Biochemist: The target is a TlpA family protein disulfide reductase from an unclassified Sphingomonas.

Target sequence: MQRLFGTCIGVLAAIAPVASPRAGEQAPPFTVQLYHGATVDSRSLAGRVVILNFWASWCGPCKRELAELDTVLAHHGSARVAVFAIDAGTRTEPRLLDRQAAAMRVPIATAISAPYRPRGGAVPTTWLIDSRGRVVAVQAGAFRPGEIARLVDALLGVTSAGDTPR

Starting minibinder: MALTEEEREQIRRDIANLERQIRTMERYPEDGTPGVLSLDLGRGVEMEVALDPNPEFPKVILERLKARAEELRAELA

The two are predicted to dock like this:
């Protein structure tokens, strides 16, 4: 009596191109794993400006930028803006994450789903997604002081000509 | 101290690149074509930006580009 064993031919799965989401595209759906917290689904963020910031505990420019992002979050409120500080470190000590989390309102995330990753492995890397879910900016490198706030204001339509000249 | 000629030439190239980006940004609303730009903002900072979300967003980016060009022009003076 002959037994037919099905041989599974292993197909080498081609790794999808390493293309991060680009400015002008609809943001691919994502999930964010919060440090000591829930998983956040991007669909629950609909209608908000979303800021994804990749950082590391050893990165001085990243920490200064997180302080600015915290100010943006505090100014607009979590109903209008969502900010995630995504740890790009591979073995970040929990004490370093605890200290950073205690210093700001911005939640720390330990993971985000593909295809979001630091552009070219660089930190900081920032993804700016508008309230309609479109990627409007991707920046490798730190923002200048005040830039994040101005970009978010522009996306929310807060400024009109001659109203508040600075 | 004084810039070398090699440093001056690099600054001139950087200004020319910024001025092309500025001209692209200034024409964007007029032709109505949605645009995506790749920007070199200096000091190792790179940005991709979509100009389409509203008329105020391109103004912020344009102001940053103009400010950078002024900084570089001042270095040549």
């Amino acid at each position: 009596m002959q037994r037919l064993f099905g041989t599974c031919i292993g197909v080498l799965a081609a790794i999808a191109p390493v293309a991060s989401p680009r400015a002008g595209e609809q943001a691919p759906p994502f999930t964010v794993q919060l440090y000591h917290g829930a998983t956040v689904d991007s669909r629950s963020l609909a209608g908000r400006v979303v800021i994804l910031n990749f950082w590391a505990s050893w990165c001085g420019p990243c920490k200064r930028e997180l302080a600015e992002l915290d100010t943006v979050l505090a100014h607009h409120g979590s109903a209008r803006v969502a900010v995630f500080a995504i740890d790009a470190g591979t073995r970040t000590e929990p004490r370093l994450l605890d200290r950073q989390a205690a210093a700001m309102r911005v939640p720390i995330a330990t993971a985000i789903s593909a295809p979001y990753r630091p552009r070219g492995g660089a930190v900081p890397t920032t993804w700016l997604i508008d309230s309609r879910g479109r990627v409007v900016a991707v920046q490798a490198g730190a923002f200048r002081p005040g830039e994040i706030a101005r970009l978010v204001d522009a996306l929310l339509g807060v400024t009109s000509a001659g109203d508040t000249p600075r | 101290m004084a810039l070398t000629e090699e440093e001056r030439e690099q600054i001139r190239r950087d200004i020319a690149n910024l001025e092309r980006q500025i001209r692209t940004m200034e024409r964007y609303p007029e032709d109505g074509t949605p645009g995506v730009l790749s920007l070199d903002l200096g000091r190792g900072v790179e940005m991709e930006v979509a100009l389409d979300p509203n008329p105020e967003f391109p103004k912020v980016i344009l102001e940053r580009l103009k400010a950078r060009a002024e900084e570089l022009r001042a270095e040549l003076a």

Structural biologist: Every structure and outcome here is a computed prediction, not a measurement.

Biochemist: The first candidate is Met47His/Glu48Leu, in the binder's second strand. How does it fare?

Structural biologist: Predicted binding is greatly reduced, and the binder cannot be placed reliably. Met47 originally rests against the target's Gln139 and Phe143, while Glu48 forms a salt bridge with target Arg119 and hydrogen-bonds to the Ala23 backbone. Losing either the greasy side chain or the charge could be responsible.

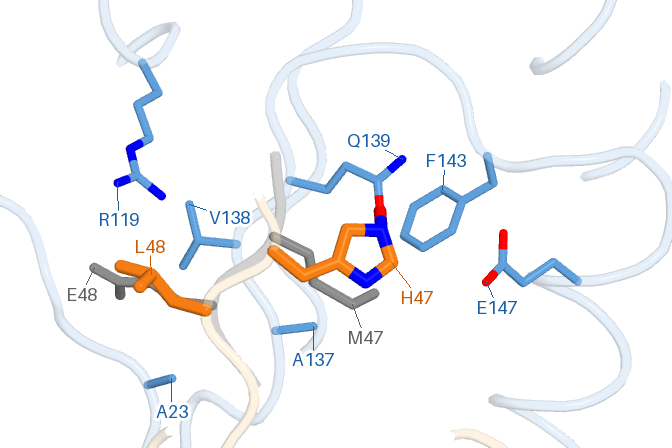
Met47His/Glu48Leu near target Ala23, Arg119, Gln139 and Phe143, with old side chains gray, new ones orange and target residues blue. Here and below, any dashes link polar atoms that lie close in one sampled model; the text goes by what most predictions agree on, which may be fewer bonds.

Biochemist: What about Asn54Trp/Phe57Asp, in a loop and the binder's second helix?

Structural biologist: Again, predicted binding is sharply reduced. Phe57 sits among the target's Leu128, Val136, Leu151, Ala154 and Leu155, whereas aspartate finds no lasting partner. Trp54 trades a hydrogen bond to the target's Ala154 backbone for contact with Val136, Ala137 and Leu151. That nonpolar patch probably disfavors a charge, though the swaps aren't separated.

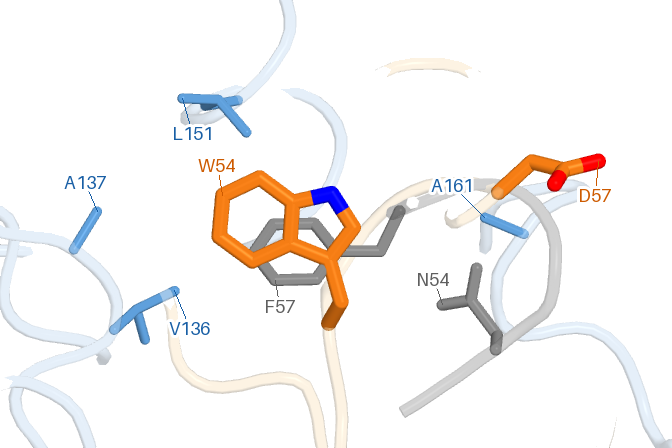
Asn54Trp/Phe57Asp near target Val136, Ala137 and Leu151, with the old binder laid onto the new pose.

Biochemist: And Met47Phe/Phe57Val, with both positions staying hydrophobic?

Structural biologist: Predicted binding is reduced. Phe47 keeps methionine's partners and adds target Ala137, but Val57 only grazes the patch that the ring covers. Binder Val45 also loses target Gln139 and Gly141. Valine may be too small, or Phe47 may disturb its strand.

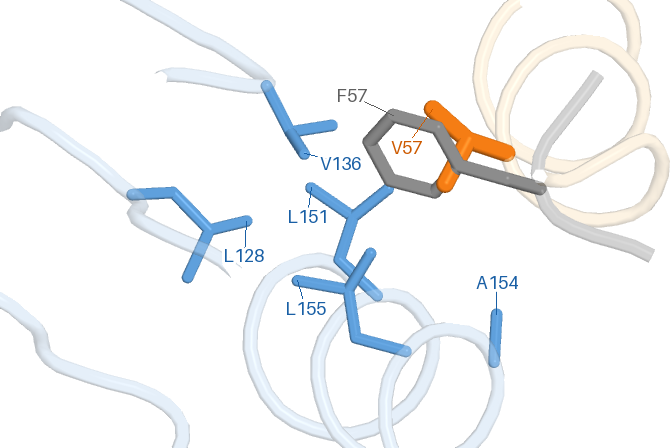
Phe57Val beside target Leu128, Val136, Leu151, Ala154 and Leu155.

Biochemist: What does Glu48Lys do alone?

Structural biologist: It reduces predicted binding. The backbone hydrogen bond with target Val138 survives, but the bond to Ala23 goes, and the salt bridge with Arg119 becomes a meeting of positive charges. That suggests the side chain's charge matters here.

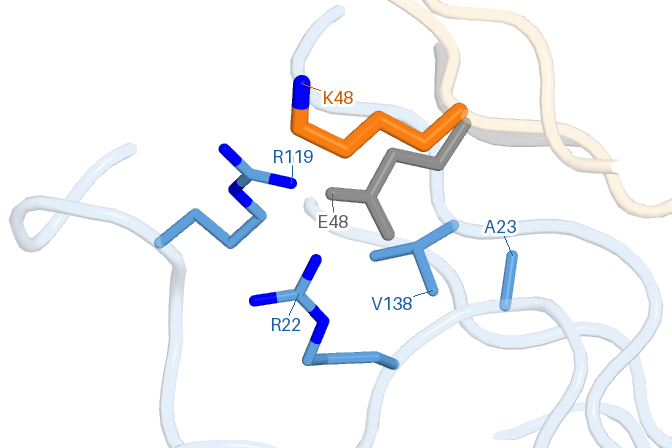
Glu48Lys beside target Arg22, Ala23, Arg119 and Val138.

Biochemist: How about Arg43His/Phe57Pro?

Structural biologist: Predicted binding is severely reduced, with no trustworthy arrangement of the complex. Binder Arg43, in a loop, has no consistent target partner to begin with. I suspect Pro57, which removes the aromatic ring and constrains the backbone, but it isn't tested alone.

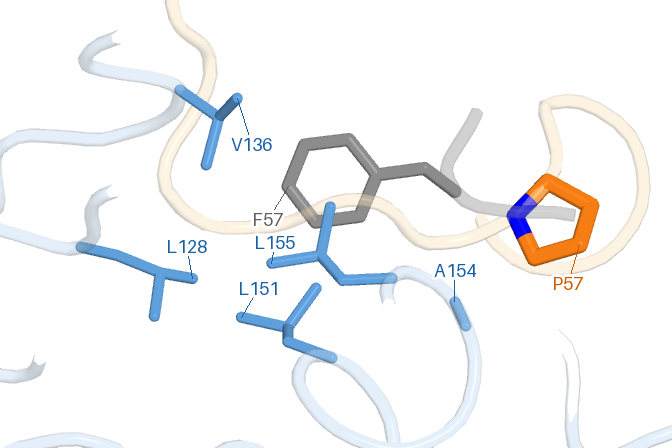
Phe57Pro laid onto the earlier design's pose, near target Val136, Leu151 and Leu155.

Biochemist: Back on the binder's strand, what comes of Glu46Asp?

Structural biologist: Predicted binding is essentially unchanged. Either residue hydrogen-bonds to target Ala140 backbone to backbone, which a shorter side chain should not disturb. The starting sequence remains the working design.

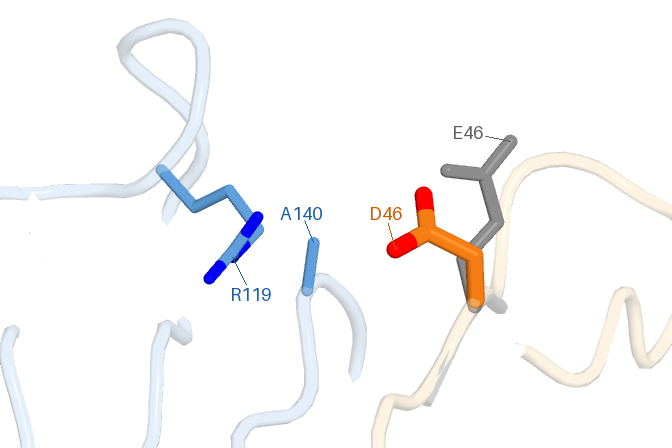
Glu46Asp with target Arg119 and Ala140.

Biochemist: And Ala50Asp, farther along that strand?

Structural biologist: This improves predicted binding. Asp50 keeps alanine's contacts with target Ala23 and Val136, including the backbone bond to Val136, and adds Gly24 and a salt bridge with Arg134. Binder Asp52 gives up its own bridge to that arginine, so position 50 may simply be the better place for the charge. Binder Asn54 also gains target Val158. Asp50 joins the working design.

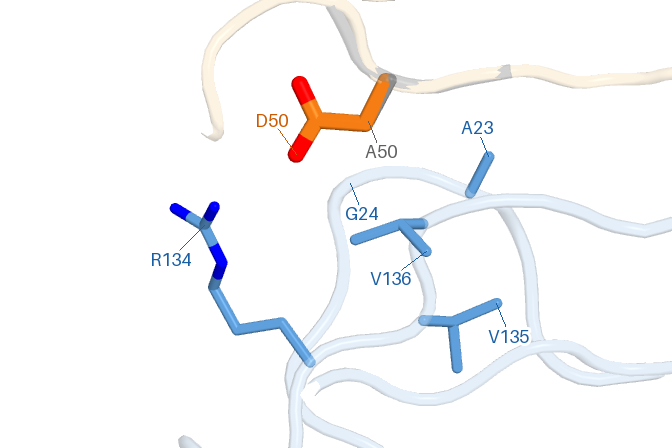
Ala50Asp among target Ala23, Gly24, Arg134 and Val136.

Biochemist: On that background, what does Glu46Thr give?

Structural biologist: About the same predicted binding. Threonine preserves the main-chain bond to target Ala140, so the negative charge appears dispensable here.

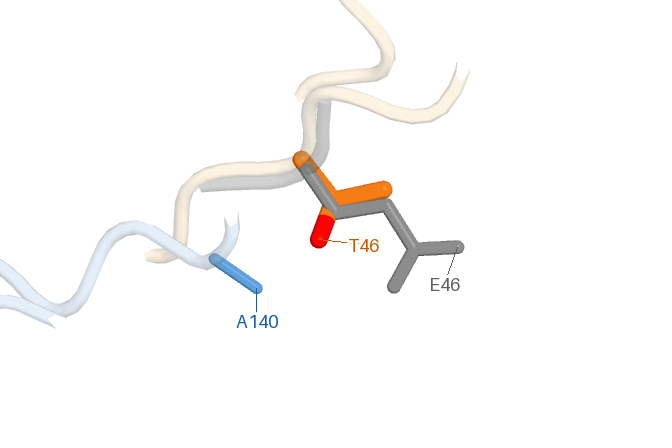
Glu46Thr beside target Ala140.

Biochemist: What about Glu48Leu/Ile61Val, spanning strand and helix?

Structural biologist: Predicted binding is reduced. In the working design, Glu48 bridges to both Arg22 and Arg119 of the target. Leucine touches Arg119 and retains the Val138 backbone bond, but supplies neither the bridges nor the Ala23 hydrogen bond. The shorter Val61 hardly reaches target Leu151, which isoleucine contacts. Both losses could contribute.

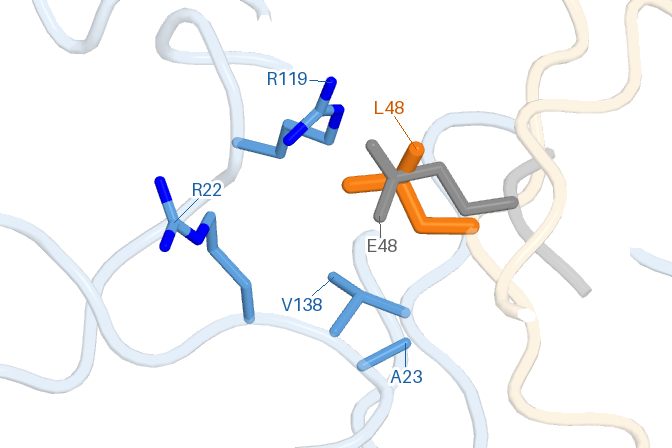
Glu48Leu near target Arg22, Ala23, Arg119 and Val138.

Biochemist: And the pair Glu46Leu/Glu48Met?

Structural biologist: That also leaves predicted binding reduced. Leu46 maintains the backbone bond to target Ala140. Met48 leans against target Arg22, but has no charge to pair with either arginine. Since position 46 tolerates other swaps, Met48 is the likelier cause.

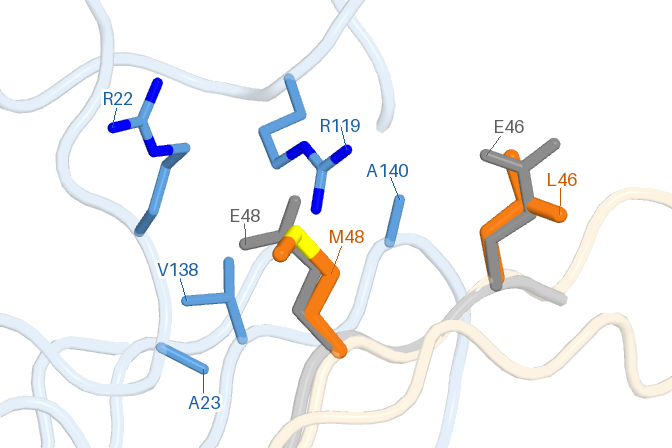
Glu46Leu/Glu48Met with target Arg22, Arg119, Val138 and Ala140.

Biochemist: How does Gly44Tyr/Glu48Leu compare?

Structural biologist: Predicted binding is heavily reduced. Leu48 again forfeits the salt bridges, and a new one from binder Glu46 to target Arg119 fails to compensate. In the loop, Gly44 just brushes target Ala140, and tyrosine only skims Ala140 and Gly141. The loop may need glycine's flexibility, but the contacts don't explain the size of the drop.

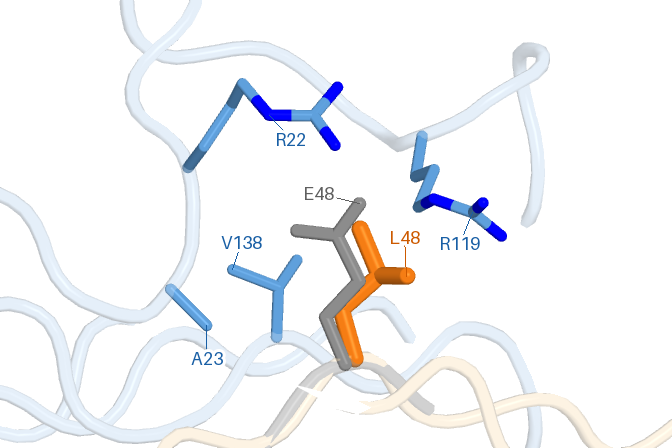
Glu48Leu beside target Arg22, Ala23, Arg119 and Val138.

Biochemist: What happens with Asn54Glu/Phe57Gln?

Structural biologist: Predicted binding is strongly reduced, and where the binder sits becomes uncertain. In the working design, Asn54 bonds to the target's Ala154 backbone and touches Val158, while Phe57 nestles against Val136, Leu151 and Leu155. A polar glutamine probably suits those greasy neighbors poorly, though Glu54 may share the blame.

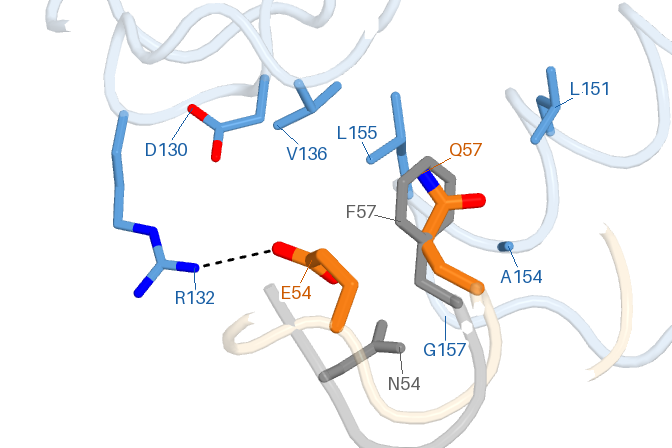
Asn54Glu/Phe57Gln near target Val136, Leu151, Ala154 and Leu155.

Biochemist: And Met47Glu by itself?

Structural biologist: It brings a large reduction in predicted binding. Glutamate still touches target Gln139, as methionine does, but binder Val60 and Ile61 lose target Leu151, and Asn54 loses Val158. I infer that a charge in these largely nonpolar surroundings unsettles the neighboring helix contacts.

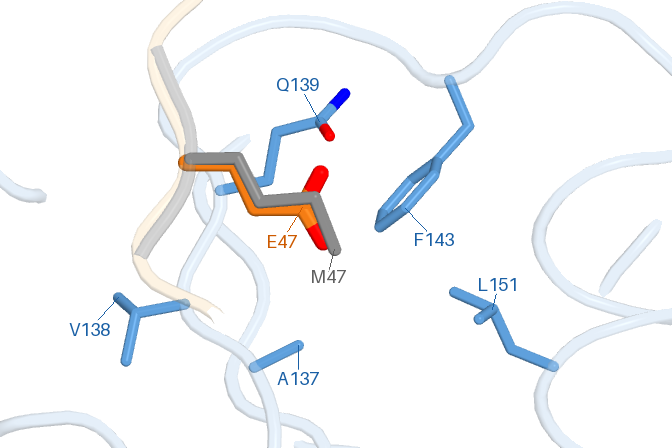
Met47Glu among target Ala137, Gln139, Phe143 and Leu151.

Biochemist: Next door, what about Glu46Met?

Structural biologist: Predicted binding is more or less unchanged. Methionine makes the same backbone bond with target Ala140, as aspartate and threonine do. The working design keeps Glu46.

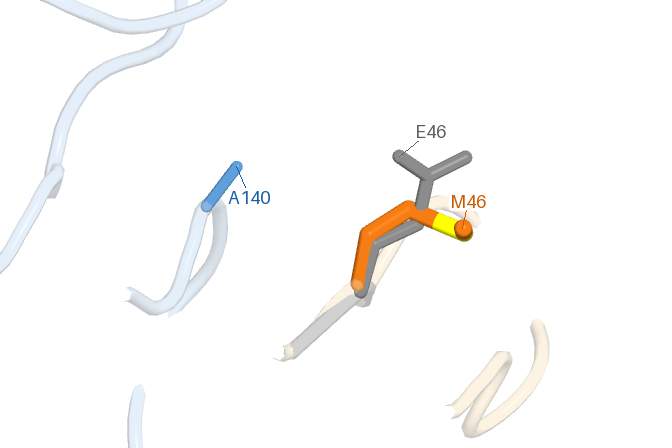
Glu46Met beside target Ala140.

Biochemist: In the binder's second helix, how does Val60Ala/Arg64Ile fare?

Structural biologist: Predicted binding is greatly improved. Arg64 has a hydrogen bond to target Gln139, a salt bridge with Glu147 and contact with Phe143. Ile64 gives those up, lying against Glu147 and Leu151 instead. Ala60 keeps valine's contact with target Arg150 but releases Leu151.

Elsewhere, binder Glu56 meets target Ala154, Glu63 settles against Arg150, and Arg68 hydrogen-bonds to the Ala142 backbone. Perhaps a small residue alongside a hydrophobic one lets the helix seat better. The gain belongs to the pair, and both enter the working design.

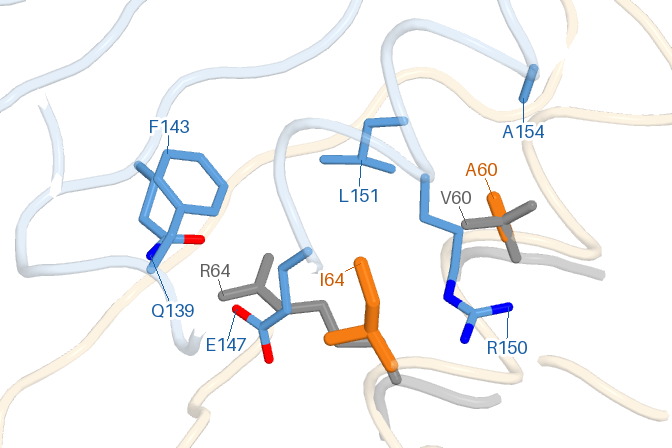
Val60Ala/Arg64Ile facing target Gln139, Glu147, Arg150 and Leu151.

Biochemist: From there, what does Ile64Lys do?

Structural biologist: Predicted binding is reduced. Lysine restores the hydrogen bond to target Gln139 and the bridge with Glu147, but loses Leu151. Binder Ala60 and Glu63 no longer rest against target Arg150, and Arg68 loses its bond to Ala142. With Ala60 present, nonpolar packing here seems worth more than those polar links, so Ile64 stays.

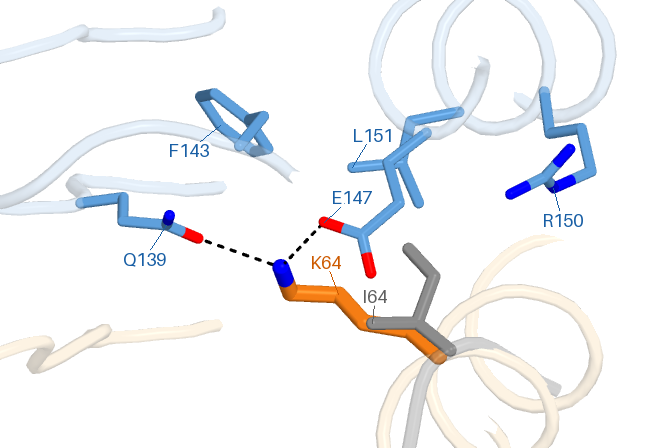
Ile64Lys near target Gln139, Glu147, Arg150 and Leu151.

Biochemist: Which design is best overall?

Structural biologist: The one with Ala50Asp/Val60Ala/Arg64Ile. Its predicted binding is much improved over the start, and its interface is modelled with confidence.

Final sequence: MALTEEEREQIRRDIANLERQIRTMERYPEDGTPGVLSLDLGRGVEMEVDLDPNPEFPKAILEILKARAEELRAELA

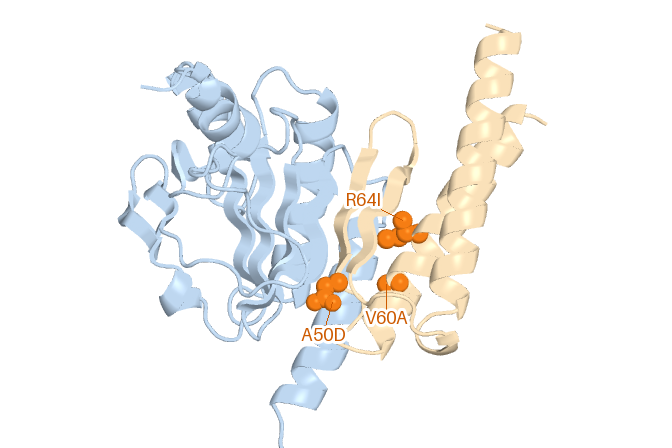
The final complex, with the target pale blue, the binder pale orange and the side chains that differ from the start as orange spheres.

Biochemist: So what does this target want from a binder?

Structural biologist: The predictions favor a strand whose positions 46, 48 and 50 pair through their backbones with the target's Ala140, Val138 and Val136. Position 46 accepts varied side chains. Positions 48 and 50 do best with acids, Glu48 facing target Arg22 and Arg119, and Asp50 facing Arg134. Methionine suits position 47.

On the binder's helix, they favor nonpolar side chains around target Leu151: the large ring of Phe57, Ile61, and Ile64 together with a small Ala60. Farther along, binder Arg68 and Glu71 form salt bridges with target Glu147 and Arg144, though neither is varied.

They argue against an acid at binder position 47, and against lysine at 48 or 64. Candidates that remove the charge at 48 or the ring at 57 also fare worse, although those swaps always come with another.